User: The target is a thioredoxin family protein from Actinomycetota.

Target sequence: MRITILTQASCHACDQAKLVLSRLAADYSFRVETIGLDTDEGRALAARNGVMFAPGVLIDGVMFSYGRLSEKRLRRHLSRSAVDTPGQPGPDRRRPSAAAHHNELHK

Starting binder: QLSERDIRRLFYAFVRFLRRNFGRRFAREFEYLIRNGNLRELMRFLREFARRYDLSDNNADYLYDQFRRNFDRFRDYYRRLRQ

In silico complex, binder last:
Amino acid sequence: MRITILTQASCHACDQAKLVLSRLAADYSFRVETIGLDTDEGRALAARNGVMFAPGVLIDGVMFSYGRLSEKRLRRHLSRSAVDTPGQPGPDRRRPSAAAHHNELHK
Amino acid sequence: QLSERDIRRLFYAFVRFLRRNFGRRFAREFEYLIRNGNLRELMRFLREFARRYDLSDNNADYLYDQFRRNFDRFRDYYRRLRQ
């Protein structure tokens, strides 16, 4: 999983988003790519994804949010992605090892 | 330089953002200003938004620049939808 953060200089919300990603990296496996909105690439990505201001957060190239990043919302999204990992036969809501399926996020 | 698809995506992403963060009335006020207002009125609205959402100066400047550069294109797009 690749998380792209679109940033600006002197951006408190961007700094907070980086801290959110750092905290979530303790529990989930993903790569972080940082791209500035002051670059042609960053502006193009922002426009293509409807990002009106920093920070923009893309998950595997798909817009997740822009503006202040909610840790709670992203954690919920990452937890749903771990449950939906290939090889899960059906819903077993009683399995205590949702974390055991975390290692199957090898995309 | 923005494509017509980019204009559409930016417009609706911002409307959705306003609705989620400030409710439908605030988002409808933005749409009203795009359709019926002028750039000066829109900038006043955006400054109030930036204040309420506590945007940093660089974030706010980026936002203002997007609307200053593309106001007529956002207006033309919205009017073509014929609500």
């Amino acid at each position: 999983m690749r998380i792209t953060i679109l940033t600006q200089a002197s951006c408190h919300a961007c700094d907070q988003a980086k801290l959110v990603l750092s905290r979530l990296a303790a529990d989930y496996s993903f790569r972080v790519e940082t791209i500035g909105l002051d670059t042609d690439e960053g502006r193009a990505l922002a426009a293509r994804n409807g990002v009106m201001f920093a920070p923009g957060v893309l998950i595997d190239g798909v817009m997740f949010s822009y503006g202040r990043l909610s840790e709670k919302r992203l954690r919920r999204h990452l937890s749903r992605s771990a449950v939906d990992t290939p090889g899960q036969p059906g819903p077993d809501r009683r399995r205590p090892s949702a974390a055991a399926h975390h290692n199957e996020l090898h995309k | 330089q923005l494509s017509e698809r980019d204009i559409r995506r930016l417009f609706y992403a911002f409307v959705r953002f306003l609705r989620r963060n400030f409710g439908r009335r605030f988002a409808r006020e933005f749409e009203y200003l795009i359709r019926n207002g002028n750039l000066r009125e829109l900038m006043r609205f955006l400054r109030e938004f930036a204040r309420r959402y506590d945007l940093s100066d660089n974030n706010a400047d980026y936002l203002y620049d997007q609307f200053r550069r593309n106001f007529d294109r956002f207006r033309d797009y919205y009017r073509r939808l014929r609500q």

Every structure and outcome here reflects how a prediction model sees the interface, rather than a laboratory measurement.

Tell me whether F14R affects how the binder binds the target.

Expert: It seems to: predicted binding weakens sharply. F14, in the binder's first helix, rests against target M52, and its backbone hydrogen-bonds to target Y66. With arginine there, the model finds no reliable pose. A charged side chain probably suits this nonpolar patch poorly.

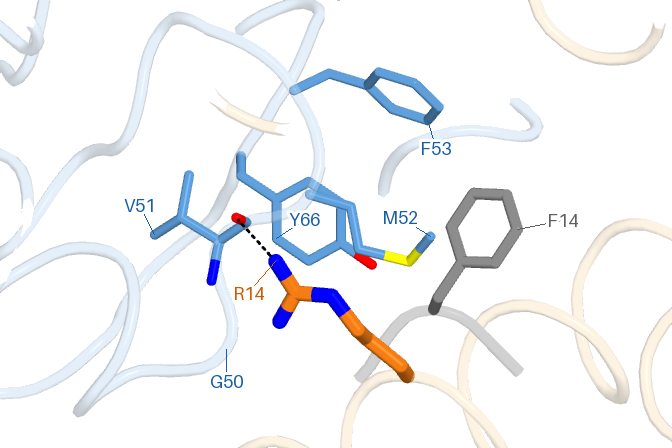
F14R on the earlier view of target M52, F53 and Y66, with the old side chain gray, the new one orange and target residues blue. In every panel, a dashed line is a polar contact in that particular model; some don't hold up in repeat predictions, and the text doesn't count them.

User: Is the mutant with D6I and Y62W worse at binding than the parent sequence?

Expert: Yes, it is predicted to be much worse. In helix 1, position 6 moves from target A47 to R48. In helix 4, Y62 lies against target Q8, L37 and M52, whereas tryptophan keeps only L37 and reaches R43 and F53. Hydrogen bonds from binder A13 to target Y66 and binder N59 to target Q8 disappear, and binder R69 comes near the like-charged target R43. The larger ring may disturb the fit, but neither edit is isolated.

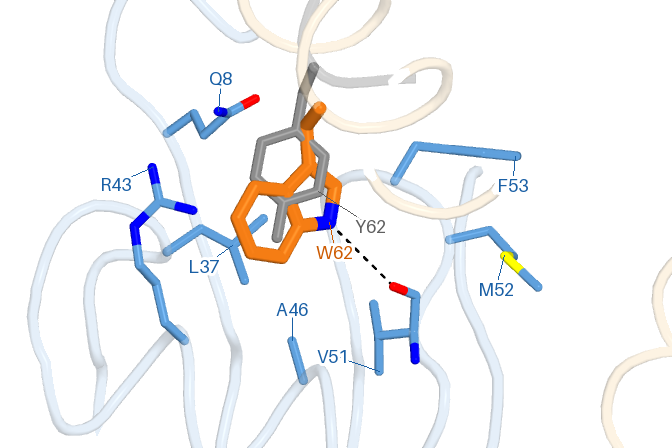
Y62W with target Q8, L37, R43, M52 and F53.

User: In what direction, if any, would L10Q move binding to the target?

Expert: Upward, according to the prediction. L10, in helix 1, touches target A47, G50 and M52. Glutamine keeps only M52, while binder L63 gains contact with target F53. A neutral, polar side chain may let the neighboring residues settle better, though the contacts don't fully explain the gain. This mutant becomes the parent sequence.

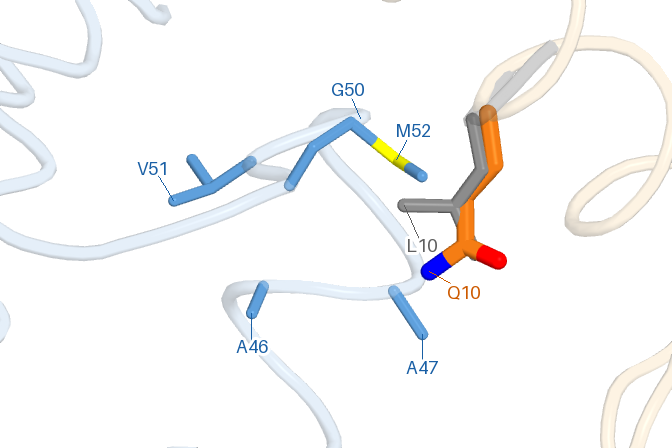
L10Q beside target A47, G50 and M52.

User: Tell me whether Q10E affects binding.

Expert: It seems to: modelled binding falls steeply. Glutamate keeps target M52 and adds A47, but binder L63 loses target F53. Since glutamate and glutamine are nearly the same size, the likely problem is a negative charge against an uncharged surface.

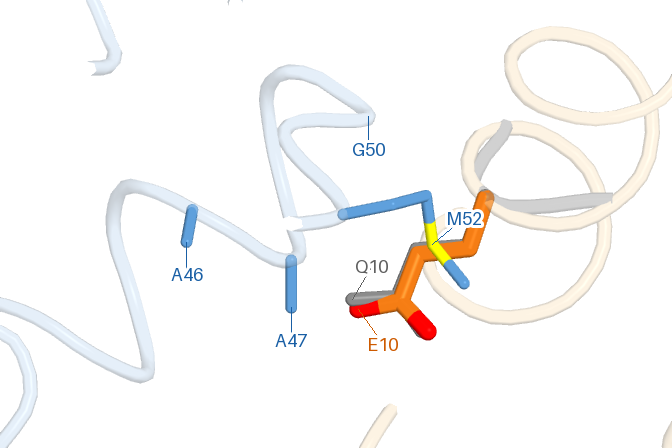
Q10E near target A47 and M52, with the old binder laid onto the new pose.

User: Does the mutant with R9Y and N59F bind worse than the parent sequence?

Expert: Yes, far worse in the prediction. R9, in helix 1, hydrogen-bonds to the backbone of target R48. N59, in helix 4, sits against target A54 and hydrogen-bonds to its backbone. With aromatic rings replacing both polar side chains, no dependable pose emerges, and either edit could be responsible.

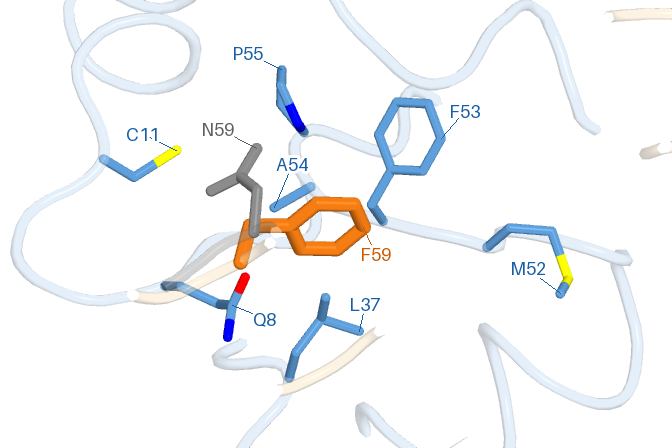
N59F laid onto the earlier pose, near target Q8, F53 and A54.

User: Which way, if any, would F49I with N59F move binding?

Expert: Far downward, the model predicts. F49, in helix 3, lies against target F53, a ring-to-ring contact that isoleucine cannot reproduce. Phenylalanine at 59 again cannot supply the hydrogen bond to target A54. The placement becomes uncertain, and because N59F is present, this says little about F49I alone.

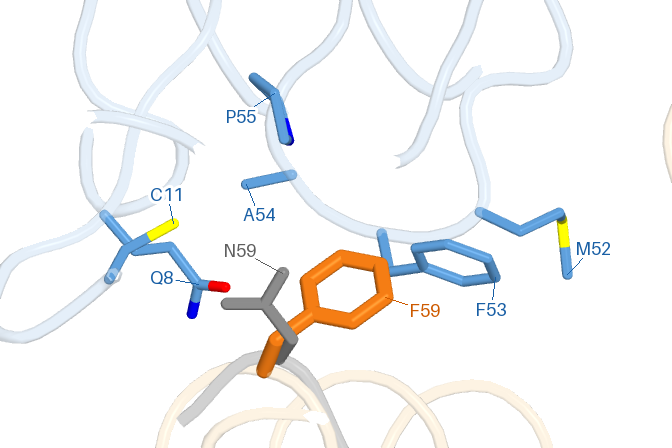
N59F in the mutant also carrying F49I, laid onto the earlier pose near target Q8 and A54.

User: Tell me whether Q10T and N59Y together affect binding.

Expert: They seem to: expected binding drops greatly, with no convincing pose. Threonine is shorter than the glutamine touching target M52, and tyrosine is much bulkier than the asparagine bonded to target A54. Suspicion grows that position 59 cannot take a ring, although Q10T may contribute.

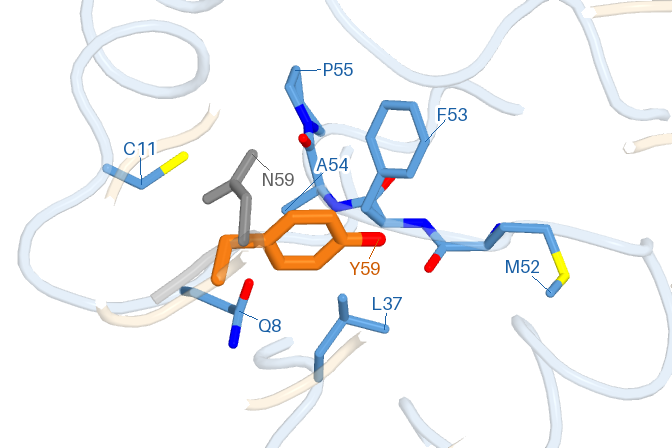
N59Y laid onto the earlier pose, near target Q8, F53 and A54.

User: Is the mutant with N58A and F67L a worse binder than the parent sequence?

Expert: Yes, it is predicted to be worse. Both edits are in helix 4. N58 hydrogen-bonds to the backbone of target A9 and, through its own backbone, to target Q8, whereas alanine merely touches Q8. Leucine at 67 preserves the contact with target M52. Helix 1 picks up contacts with target G50, F53 and Y66, but binder L63 loses F53. The missing hydrogen bonds are a plausible cause, though the smaller side chain at 67 could also matter.

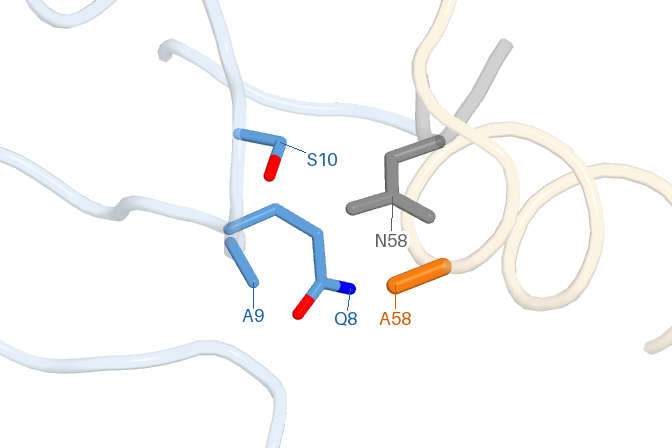
N58A beside target Q8, A9 and S10.

User: In what direction would D6T with F14Y move binding, if at all?

Expert: Steeply downward, in the prediction. D6 rests on target A47, while threonine only grazes target R48. Tyrosine at 14 shifts from target M52 to F53, and binder Y53 no longer lies against target R68. The added hydroxyl may be unwelcome beside the methionine, which would agree with F14R, but the two edits can't be separated.

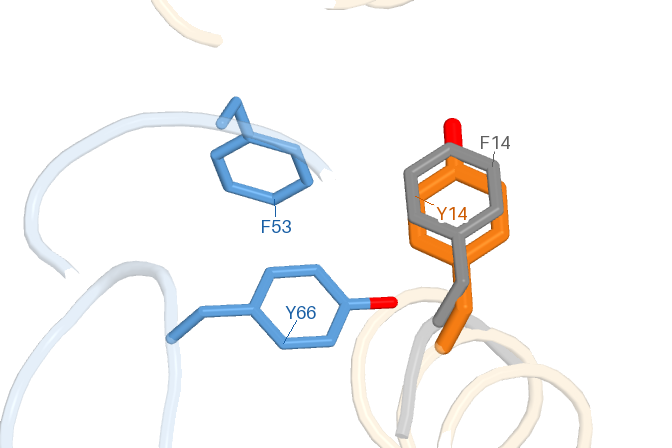
F14Y near target F53 and Y66, with the old binder laid onto the new pose.

User: Tell me whether N59L affects binding.

Expert: It seems to: predicted binding is much weaker, and the model cannot settle on a pose. Leucine is close to asparagine in size but lacks the amide that bonds to target A54. This single edit suggests that position 59 needs hydrogen-bonding ability in a compact side chain, which also fits the phenylalanine and tyrosine mutants.

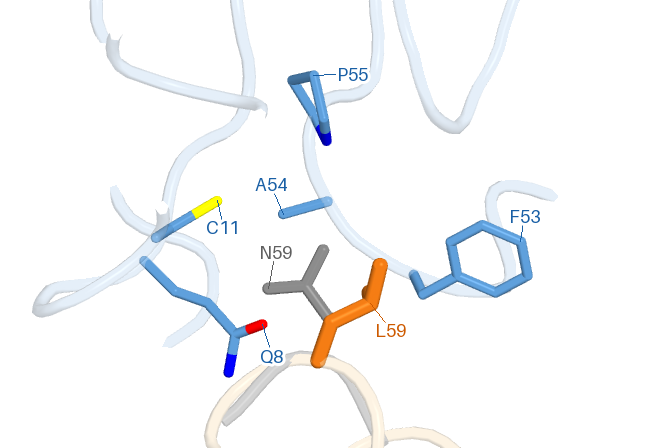
N59L laid onto the earlier pose, near target Q8, F53 and A54.

User: Is the mutant with D6E and R69K worse at binding than the parent sequence?

Expert: No, it is predicted to be better. Glutamate at 6 keeps target A47 and also reaches target R48. Its extra length may help, and its charge suits an arginine neighbor, although no salt bridge is evident. Position 69, in helix 4, has no persistent target contact as either arginine or lysine. D6E offers the more visible explanation, but credit belongs to the pair. Both edits join L10Q in the parent sequence.

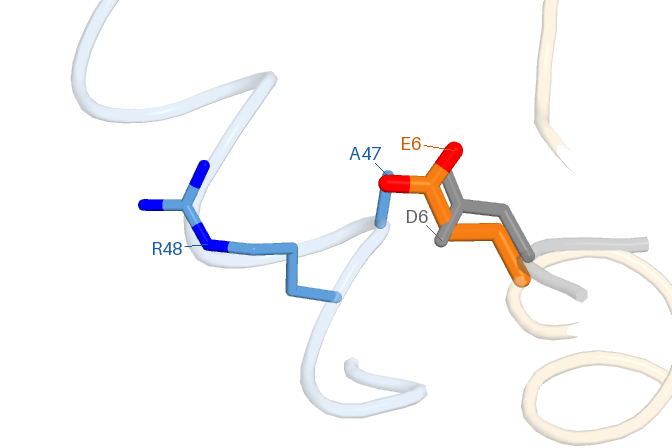
D6E beside target A47 and R48.

User: Which way, if any, would Q10L with D61R move binding?

Expert: Downward, as modelled. Leucine regains target A47 and G50 alongside M52, while position 61, in helix 4, makes no lasting contact before or after. Binder Q66 picks up target M52, but binder E6 loses target R48, L63 loses target F53, and N59 loses the hydrogen bond it makes to target Q8 in this parent sequence. This agrees with the earlier preference for glutamine at 10, though the charge reversal at 61 may play a part.

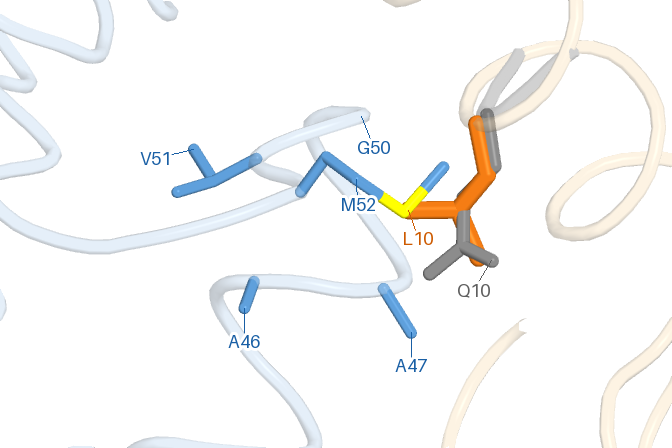
Q10L beside target A47, G50 and M52.

User: Tell me whether F14V together with Y53L affects binding.

Expert: It seems to: computed binding weakens severely, with no trustworthy pose. Valine has less reach than the F14 ring that touches target M52. Binder Y53, in helix 3, lies against target F53 and R68 and hydrogen-bonds with R68 through both its backbone and its side chain. Leucine has neither the ring nor the hydroxyl, so either edit could be costly.

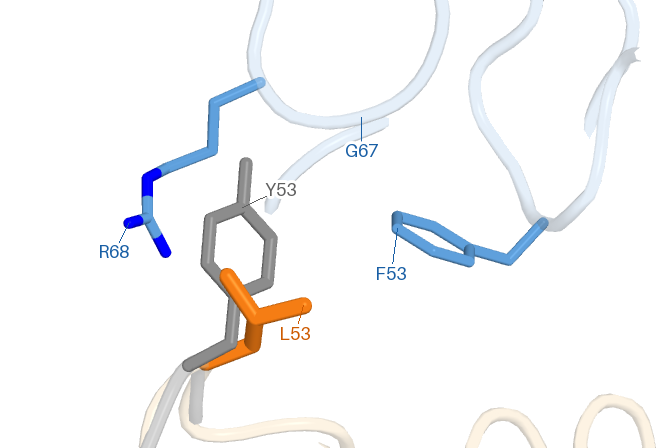
Y53L laid onto the earlier pose, near target F53, G67 and R68.

User: Does the mutant with F17K and Y62I bind worse than the parent sequence?

Expert: Yes, much worse by prediction. F17, in helix 1, nestles against target F53 and Y66, while binder Y62 covers target L37 and M52. Lysine brings charge into an aromatic cluster, and isoleucine offers less surface than tyrosine. No clear binding arrangement remains, so the blame can't be divided.

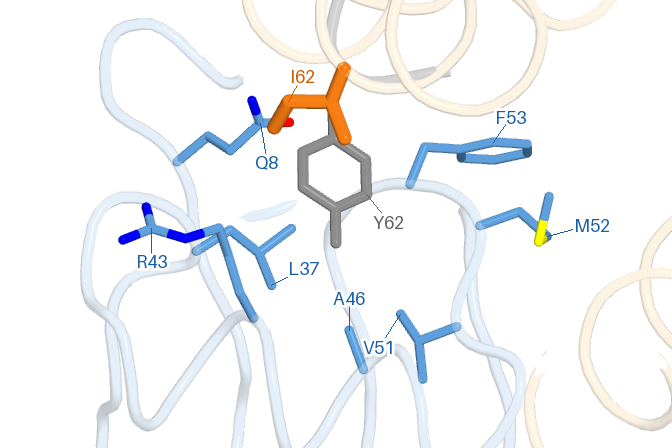
Y62I laid onto the earlier pose, near target L37, M52 and F53.

User: In what direction, if any, would L55P move binding?

Expert: Strongly downward, the model predicts. L55, in the loop between helices 3 and 4, touches target F53, and proline holds no stable contact. The pose shifts: binder E6 leaves target R48, and binder N58 and N59 lose hydrogen bonds to target A9 and Q8. Proline probably both removes nonpolar packing and constrains the loop that positions helix 4.

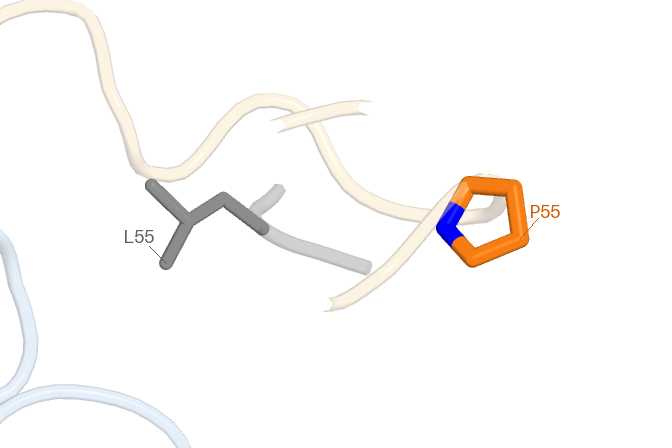
L55P with the old binder laid onto the new pose and no target residue close enough to draw.

User: Tell me whether R9Y alone affects binding.

Expert: It seems to: predicted binding declines sharply. R9 hydrogen-bonds to the backbone of target R48 and rests against N49, whereas tyrosine only brushes target R48 and G50. Binder S56 gains a hydrogen bond to the backbone of target S10, but binder N59 loses its bond to target Q8 and L63 loses target F53. Arginine's long, flexible hydrogen-bond donor seems hard to replace with a rigid ring.

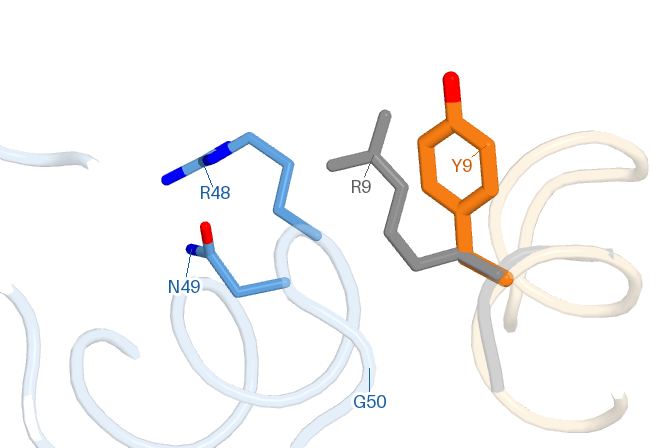
R9Y beside target R48, N49 and G50.

User: Which design is best overall, and what does this target want from a binder?

Expert: The best carries D6E, L10Q and R69K. It is predicted to bind far better than the starting design, with a confidently modelled interface.

Final binder: QLSEREIRRQFYAFVRFLRRNFGRRFAREFEYLIRNGNLRELMRFLREFARRYDLSDNNADYLYDQFRKNFDRFRDYYRRLRQ

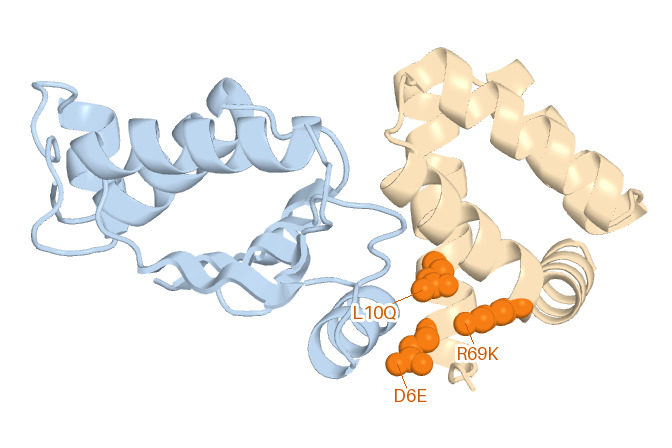
The final complex, with the target pale blue, the binder pale orange and side chains that differ from the start as orange spheres.

The predictions favor a largely nonpolar, aromatic center around target M52, F53 and Y66. Binder F14, Y62, L63 and F67 surround M52, while binder F17, F49, Y53, L55 and L63 meet F53. Binder A13 and F17 lie against Y66. Single edits support phenylalanine over arginine at 14 and leucine over proline at 55; evidence for the others comes from contacts or paired edits.

Around that center, the predictions favor specific polar side chains on the binder: arginine at 9 for the backbone of target R48, asparagines at 58 and 59 for target Q8 and A9, and tyrosine at 53 for target R68. Neutral glutamine is preferred at 10, and glutamate at 6 does well when paired with lysine at 69. They argue against arginine at 14, glutamate at 10, tyrosine at 9, proline at 55, and nonpolar or bulky replacements at 59.